The target is a bacterial protein containing a C-type lysozyme inhibitor domain. Its site spans several strands and nearby loops, where aromatic and aliphatic side chains lie among many lysines.

Target sequence: MKKVLLLAFISILFSTNVYSEDLCETHERVSFACDFKSKSVSVCRNDKETLIYRFGSQQKIELELTSDIHFSRVAYSGGGEGNLTFFNGNYRYVVYSSISNGAWLDDGSREKVERAGIYVVKGDKLLKDIECQSYPGKSFIHDLPAFEEKEFRYYK

Starting minibinder, 80 residues: MELPIDIMDLDYEKIKKIAKKVAKKVKVEVDVDNPLILIVYGDNEEKLYEFLKEMIKNLDEKEAQDLIDSVEGYLGIDLQ

Structure prediction before any mutation:
Amino acid sequence: MKKVLLLAFISILFSTNVYSEDLCETHERVSFACDFKSKSVSVCRNDKETLIYRFGSQQKIELELTSDIHFSRVAYSGGGEGNLTFFNGNYRYVVYSSISNGAWLDDGSREKVERAGIYVVKGDKLLKDIECQSYPGKSFIHDLPAFEEKEFRYYK
Amino acid sequence: MELPIDIMDLDYEKIKKIAKKVAKKVKVEVDVDNPLILIVYGDNEEKLYEFLKEMIKNLDEKEAQDLIDSVEGYLGIDLQ
Repeated sequence: MKKVLLLAFISILFSTNVYSEDLCETHERVSFACDFKSKSVSVCRNDKETLIYRFGSQQKIELELTSDIHFSRVAYSGGGEGNLTFFNGNYRYVVYSSISNGAWLDDGSREKVERAGIYVVKGDKLLKDIECQSYPGKSFIHDLPAFEEKEFRYYK
Repeated sequence: MELPIDIMDLDYEKIKKIAKKVAKKVKVEVDVDNPLILIVYGDNEEKLYEFLKEMIKNLDEKEAQDLIDSVEGYLGIDLQ
């Protein structure tokens, strides 16, 4: 009986890896960046004390805000939350990143749950909490210019 | 009465134009001053529903489904 040669099946790359770039320009540093379903957000800086908030895609920036830094944070058991706030009229875009305790693990430690995204706020009303799906770099706010911390506000 | 609609996955310039046109036709007010959330202000649920139905006529199937999903069933949407 002839042995049938098993042809190698084409390896289909069903990688869910999202190859994304931040929305910062080449001369800018990244303080935060994340991806949503079809859009992304980045917080960028140059050597000034100002930050640049960009929302959209590489092909089209749909919102760009430049402002002095507005950063607040709170600590809680197992972690904390940091917020960068960008103002535009009656709207605020609050870039948040947090770490908190999750489930108890078999070794007696706690799972750490990381969240990041945007709160969209009009006046005093939270309109939406838009959670990040992936990150081109770090999953937290970093590399900020000098700032004076602002009072932390809970939106949820 | 107001209805916030998540539009972040839609083309903002397109949605902004359509929302303003539909708002005039249906006689509701809209706030579409950002690319993430569209807010519709109407006197009652029937006006909000009329706005959504008219928006869907201007959108392709995927865009319409994205818009319906963002409302999360608040209006009991069974749109054609």

All structures and effects on binding described here are computed by a model, not measured in a laboratory. Each mutant is made from the template, the best binder so far, and mutated residues always belong to the binder.

What happens with proline in place of Asp11, arginine in place of Glu13, and valine in place of both Leu36 and Ile39? Asp11 pairs with target Lys60, which Glu13 grazes. Loop residue Leu36 rests on target Phe55, Tyr93, Val120 and Ile130, and Ile39 on target Leu127.

Prediction: The combination is neutral in silico, so the template stays. The Lys60 salt bridge and Ile39's contact disappear, while Val36 retains most of its hydrophobic partners, which may cushion the change.

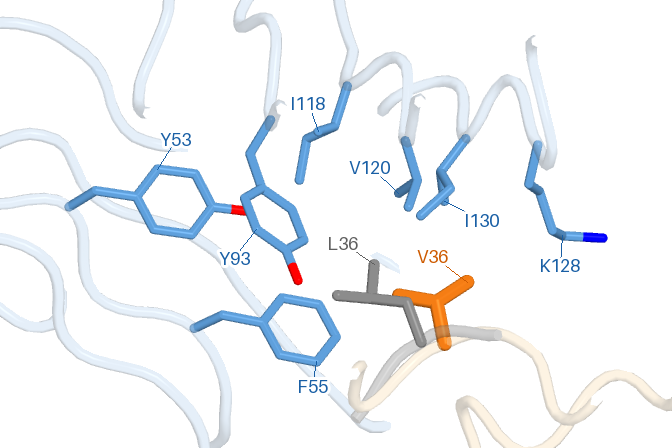
Valine (orange, new) in place of Leu36 (gray, old), with target residues including Phe55, Tyr93 and Ile130 in blue. Each close-up shows one of several predicted models, with close polar atoms joined by dashes; a bond that most other predictions lack is treated as absent in the text.

What follows from lysine in place of Ser70, a third-helix residue with no lasting target contact?

Prediction: Predicted affinity rises sharply, and this mutant becomes the template. Lys70 makes no lasting contact either, so the contacts do not explain the gain.

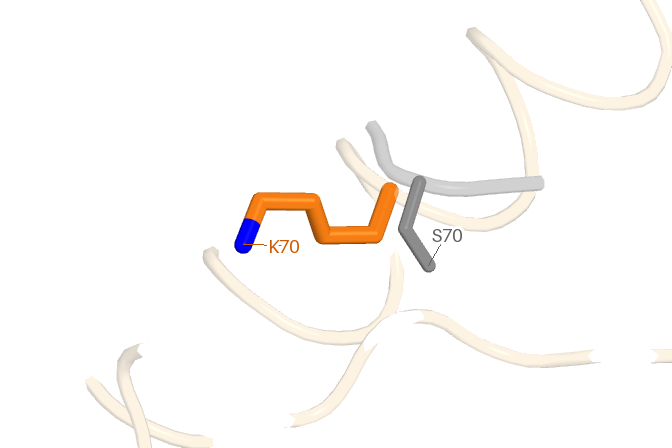
Lysine in place of Ser70, with no target residue near enough to draw.

How does serine in place of Asn34 fare, in a loop where the asparagine leans on target Tyr93?

Prediction: It is predicted to be beneficial and is carried forward. Ser34 hydrogen-bonds to target Tyr93 and lies against Tyr91, suggesting that a small hydroxyl side chain suits this tyrosine pair.

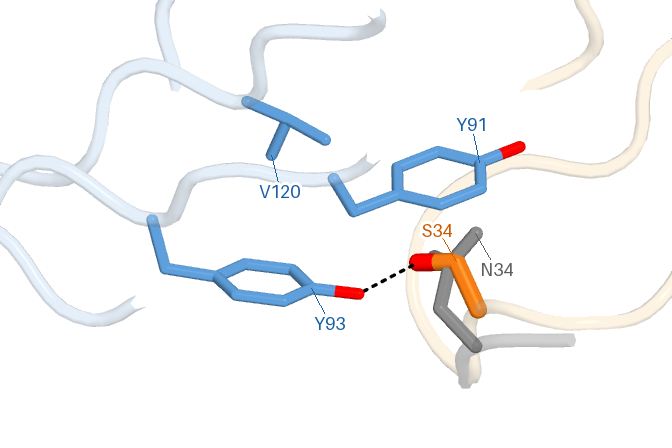
Serine in place of Asn34, beside target Tyr91 and Tyr93.

In this template, first-helix Glu13 forms a salt bridge with target Lys60. What does lysine in place of Glu13 do?

Prediction: Modelled affinity hardly moves, and Glu13 stays. Lys13 has no stable partner, so the bridge appears dispensable.

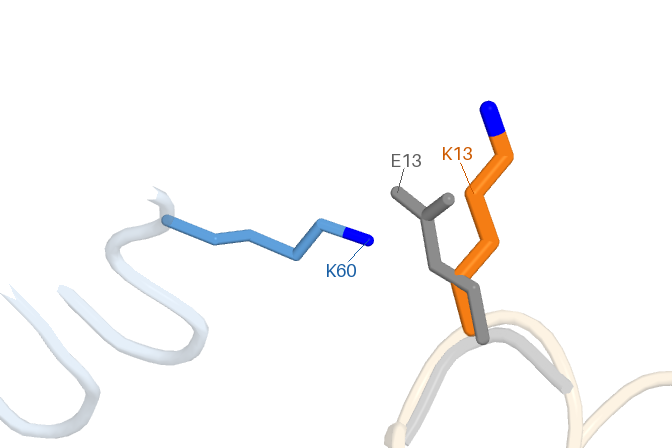
Lysine in place of Glu13, near target Lys60.

What about isoleucine in place of Leu10, methionine in place of Leu36, valine in place of Ile37 and aspartate in place of Tyr74? Leu10's backbone bonds to target Lys39, Leu36 covers the hydrophobic patch around target Phe55, Ile37 meets target Val120, Leu127 and Lys128, and Tyr74 has no regular partner.

Prediction: This mutant outperforms the template in silico and replaces it. Ile10 and Val37 preserve the earlier contacts, Met36 additionally reaches target Ile118, and third-helix Asp74 pairs with target Lys128, which loses its bridge to binder Asp6. Binder Asp66 also gains a bridge to target Lys37. Fuller packing and charge pairing may both help, but their shares cannot be separated.

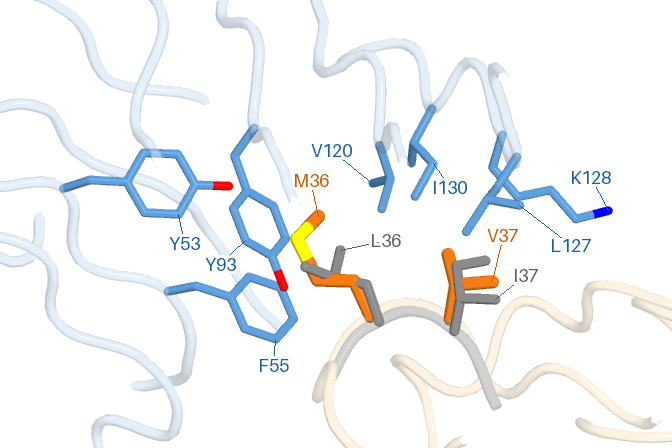
Methionine in place of Leu36 and valine in place of Ile37, with target Phe55, Val120 and Leu127.

Ser34 touches target Tyr91 and hydrogen-bonds to Tyr93. How does aspartate in place of Ser34 compare?

Prediction: The result is a predicted loss, so serine remains. Asp34 keeps the hydrogen bond and touches both rings, but partly burying a charge there probably carries a cost.

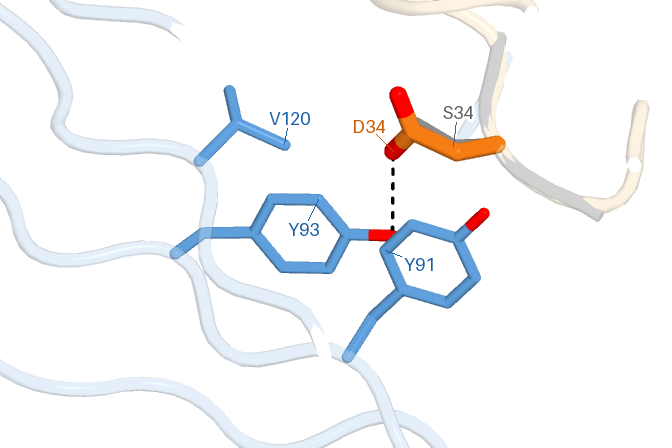
Aspartate in place of Ser34, beside target Tyr91 and Tyr93.

Take valine in place of Asp33, tryptophan in place of Ser34, aspartate in place of Met36 and glutamate in place of Asp74. Asp33 and Ser34 touch target Tyr91, Met36 fills the hydrophobic patch, and Asp74 pairs with target Lys128. What results?

Prediction: The set is predicted to be strongly deleterious and is dropped. The binder can no longer be placed reliably. A carboxylate on the hydrophobic patch and a bulky ring at position 34 are both plausible causes.

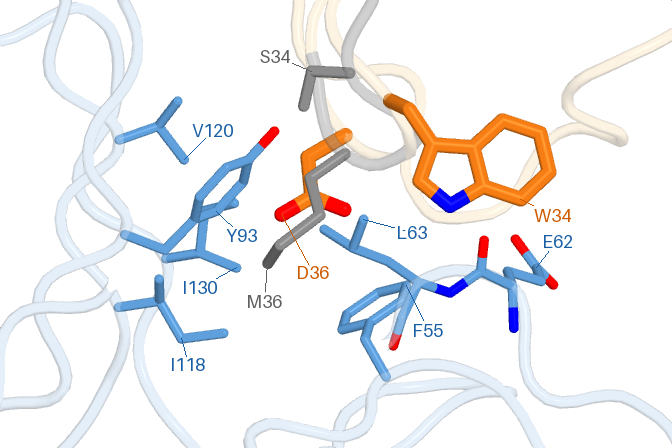
Aspartate in place of Met36 and tryptophan in place of Ser34, with target Phe55, Tyr93 and Ile118.

First-strand Glu2 forms a salt bridge with target Lys125. What is the effect of arginine in place of Glu2?

Prediction: It is predicted to be neutral, leaving the template unchanged. Arg2 still lies against that lysine without the bridge, which therefore seems to add little.

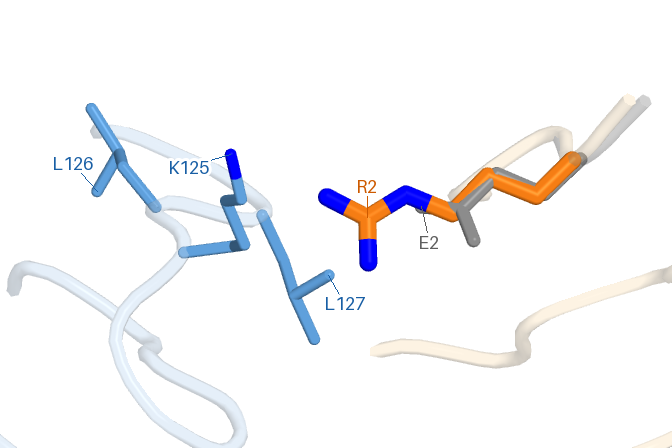
Arginine in place of Glu2, near target Lys125 and Leu127.

What comes of threonine in place of Ile10, leucine in place of Glu13, serine in place of Asp31 and asparagine in place of Ser34? Ile10's backbone bonds to target Lys39, Glu13 skims target Lys60, second-strand Asp31 engages target Tyr91 and Lys122, and Ser34 meets the tyrosine pair.

Prediction: Predicted affinity falls steeply, and nothing is retained. Contacts at positions 10 and 13 persist. Ser31 still hydrogen-bonds to target Tyr91 but lacks the Lys122 salt bridge, and Asn34 lacks the bond to target Tyr93. Either loss may contribute.

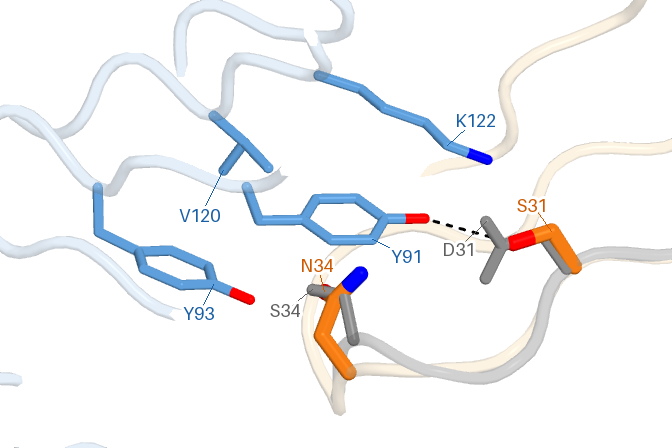
Serine in place of Asp31 and asparagine in place of Ser34, with target Tyr91, Tyr93 and Lys122.

Consider glycine in place of Asp6, lysine in place of Asp11, arginine in place of Tyr12 and glutamate in place of Tyr41. Asp6 brushes target Lys128 and Ile130, Asp11 pairs with target Lys60, and Tyr12 and Tyr41 hydrogen-bond to target Glu62 and Lys122 respectively, Tyr12 through backbone. How does this mutant do?

Prediction: It underperforms heavily in silico and is discarded. The salt bridge and both hydrogen bonds vanish. Added positive charge near target Lys39 may loosen this edge, though no mutation is isolated.

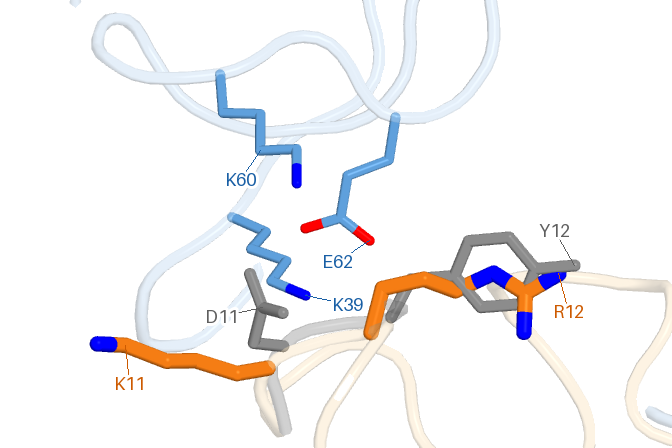
Arginine in place of Tyr12 and lysine in place of Asp11, with target Lys39, Lys60 and Glu62.

What happens with valine in place of Ile5, serine in place of Met8, tryptophan in place of Tyr12 and serine in place of Lys14? Ile5 grazes target Lys128, loop residue Met8 lies on target Phe36, Phe55 and Ile130, Tyr12 meets target Glu62, and Lys14 has no steady partner.

Prediction: Computed affinity is about level, and the template stands. Ser8 loses target Phe36 and a backbone bond to Lys39, while Trp12 keeps the tyrosine's contacts. New packing by binder Asp6 may compensate.

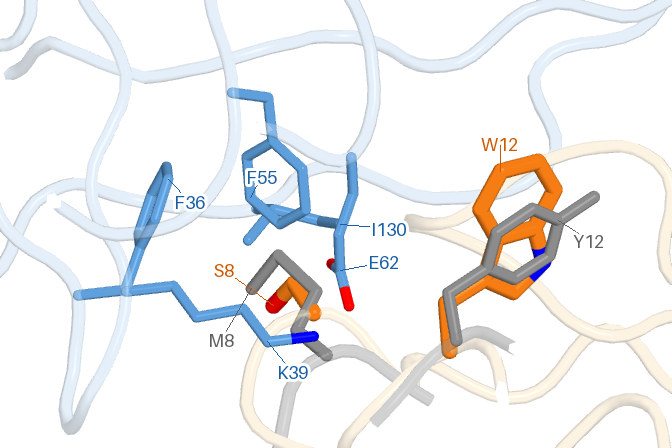
Serine in place of Met8 and tryptophan in place of Tyr12, with target Phe36, Phe55 and Glu62.

What follows from valine in place of both Met8 and Ile39, asparagine in place of Ser34 and alanine in place of Val71? Met8 borders the hydrophobic patch, Ile39 touches target Leu127, Ser34 meets the tyrosine pair, and Val71 makes no consistent contact.

Prediction: Together they are predicted to be neutral and are not adopted. Both new valines preserve their predecessors' contacts. Asn34 loses the bond to target Tyr93, a loss apparently tolerated or offset here.

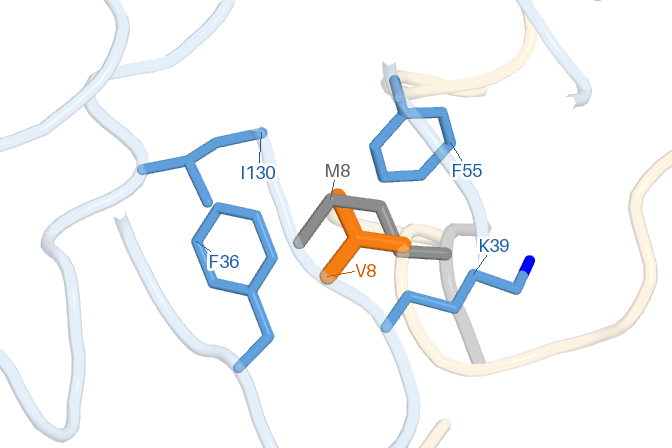
Valine in place of Met8, with target Phe36, Phe55 and Ile130.

Take asparagine in place of Asp9, arginine in place of Met36, phenylalanine in place of Tyr41 and threonine in place of Asp66. Their present target partners are, in order, Lys37 and Ser38, the hydrophobic patch, Lys122, and Lys37. What is the outcome?

Prediction: A large predicted loss leaves the template in place. No dependable bound arrangement emerges. Charge at position 36 is again a suspect, although removing two acids near target Lys37 could also matter.

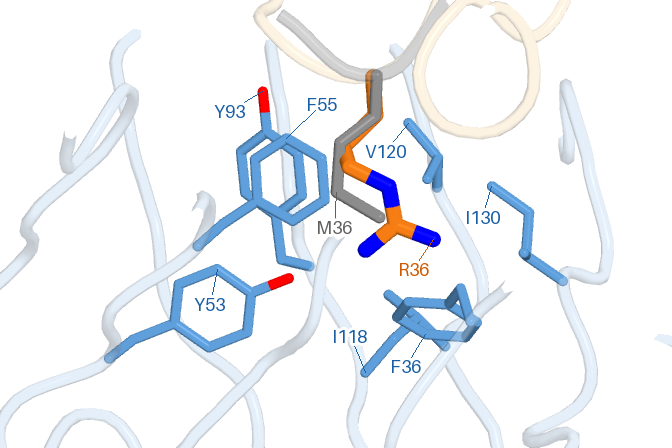
Arginine in place of Met36, overlaid on the template's pose, with target Phe55, Tyr93 and Ile118.

Asp31 hydrogen-bonds to target Tyr91 and forms a salt bridge with Lys122. What does tryptophan in place of Asp31 do?

Prediction: Predicted affinity drops sharply, so aspartate stays. Trp31 merely rests against target Lys122. The lost polar interactions are the likely cause, perhaps compounded by the ring's bulk.

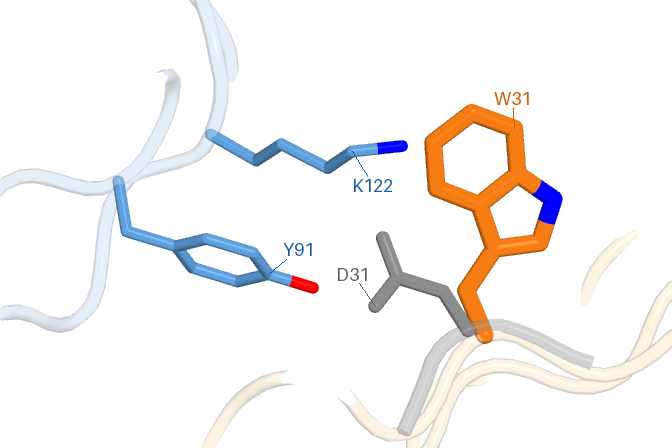
Tryptophan in place of Asp31, beside target Tyr91 and Lys122.

Third-strand Tyr41 hydrogen-bonds to the same target lysine. How does arginine in place of Tyr41 fare?

Prediction: It roughly matches the template in silico and is not kept. Arg41 puts positive charge near target Lys122 with no evident penalty, suggesting a permissive position.

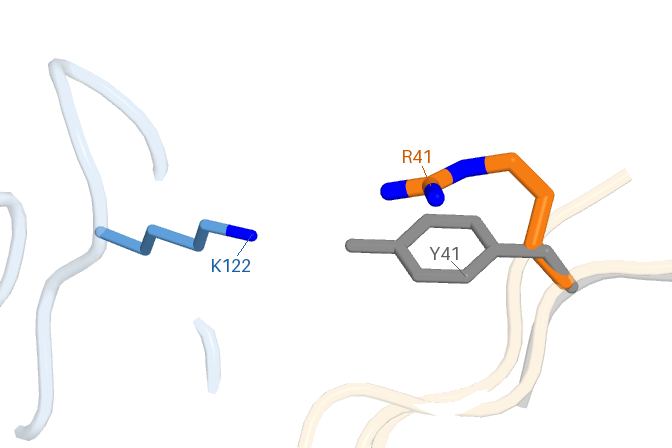
Arginine in place of Tyr41, near target Lys122.

And what of tryptophan in place of Tyr41, removing the hydroxyl available to target Lys122?

Prediction: Modelled affinity is essentially unchanged, as is the template. Trp41 only brushes the lysine, so this hydrogen bond probably contributes little.

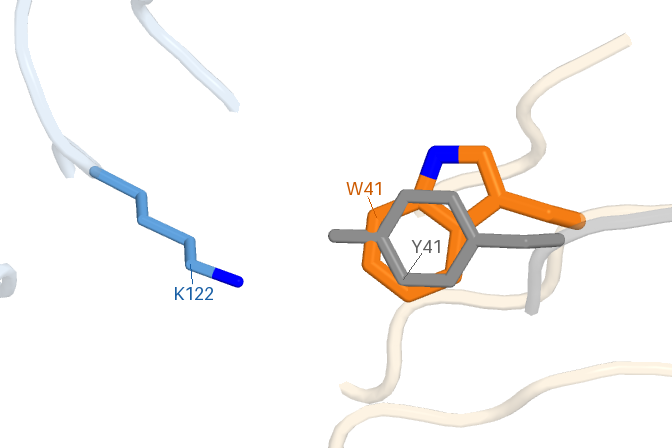
Tryptophan in place of Tyr41, near target Lys122.

What results from tryptophan in place of Pro4, tyrosine in place of Asp33, valine in place of Pro35 and glutamine in place of Asp74? Pro4 touches target Leu127, Asp33 target Tyr91, and Pro35 target Phe55, Glu62 and Leu63, while Asp74 pairs with target Lys128.

Prediction: The mutant is predicted to be severely deleterious and is set aside. It docks differently, with Trp4 on target Ile99, Tyr33 on target Lys138 and Phe140, and Val35 on target Arg73. Losing Pro35 may reshape the contact loop, but any of the mutations could contribute.

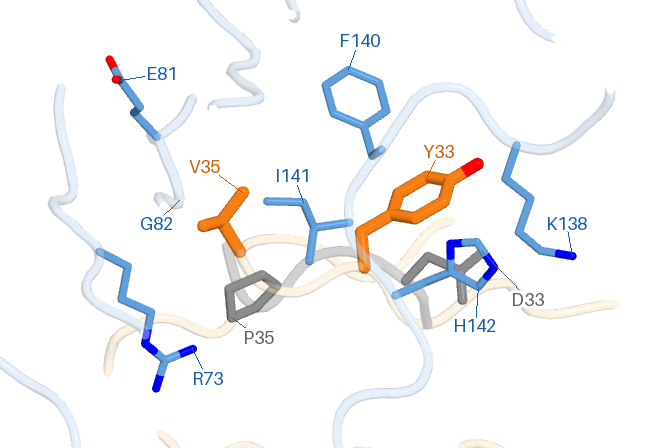
Valine in place of Pro35 and tyrosine in place of Asp33, with the template overlaid on the mutant's pose near target Arg73, Lys138 and Phe140.

The best design overall carries Ile10, Ser34, Met36, Val37, Lys70 and Asp74. It far outperforms the start in silico, and its interface is predicted with confidence.

Final sequence: MELPIDIMDIDYEKIKKIAKKVAKKVKVEVDVDSPMVLIVYGDNEEKLYEFLKEMIKNLDEKEAQDLIDKVEGDLGIDLQ

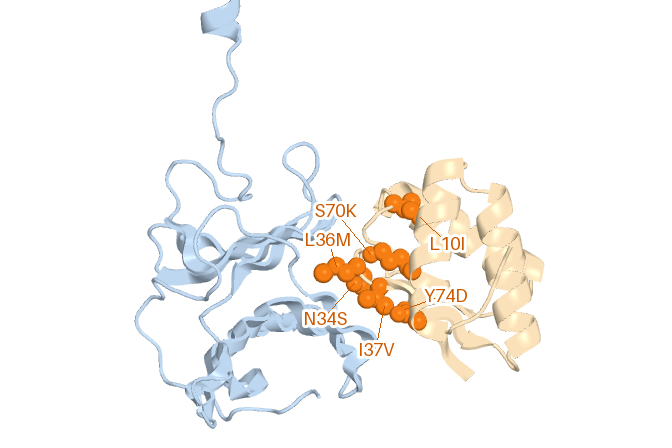
The final complex, with the target pale blue, the binder pale orange and side chains that differ from the start as orange spheres.

Against this target, the predictions favor a binder loop that covers the hydrophobic patch around target Phe55, with Pro35 and a nonpolar residue such as methionine at position 36, although that evidence comes from combined mutations. Single mutations support a small, uncharged serine at 34 beside the target's tyrosine pair, aspartate at 31 facing target Tyr91 and Lys122, and lysine at 70 for reasons the contacts leave open. Acids at binder positions 11, 66 and 74 complement the surrounding lysines, while positions 2, 13 and 41 tolerate change. The predictions disfavor tryptophan at 31, aspartate at 34, and combinations that put a charge at 36, make both 11 and 12 basic, or replace Pro35.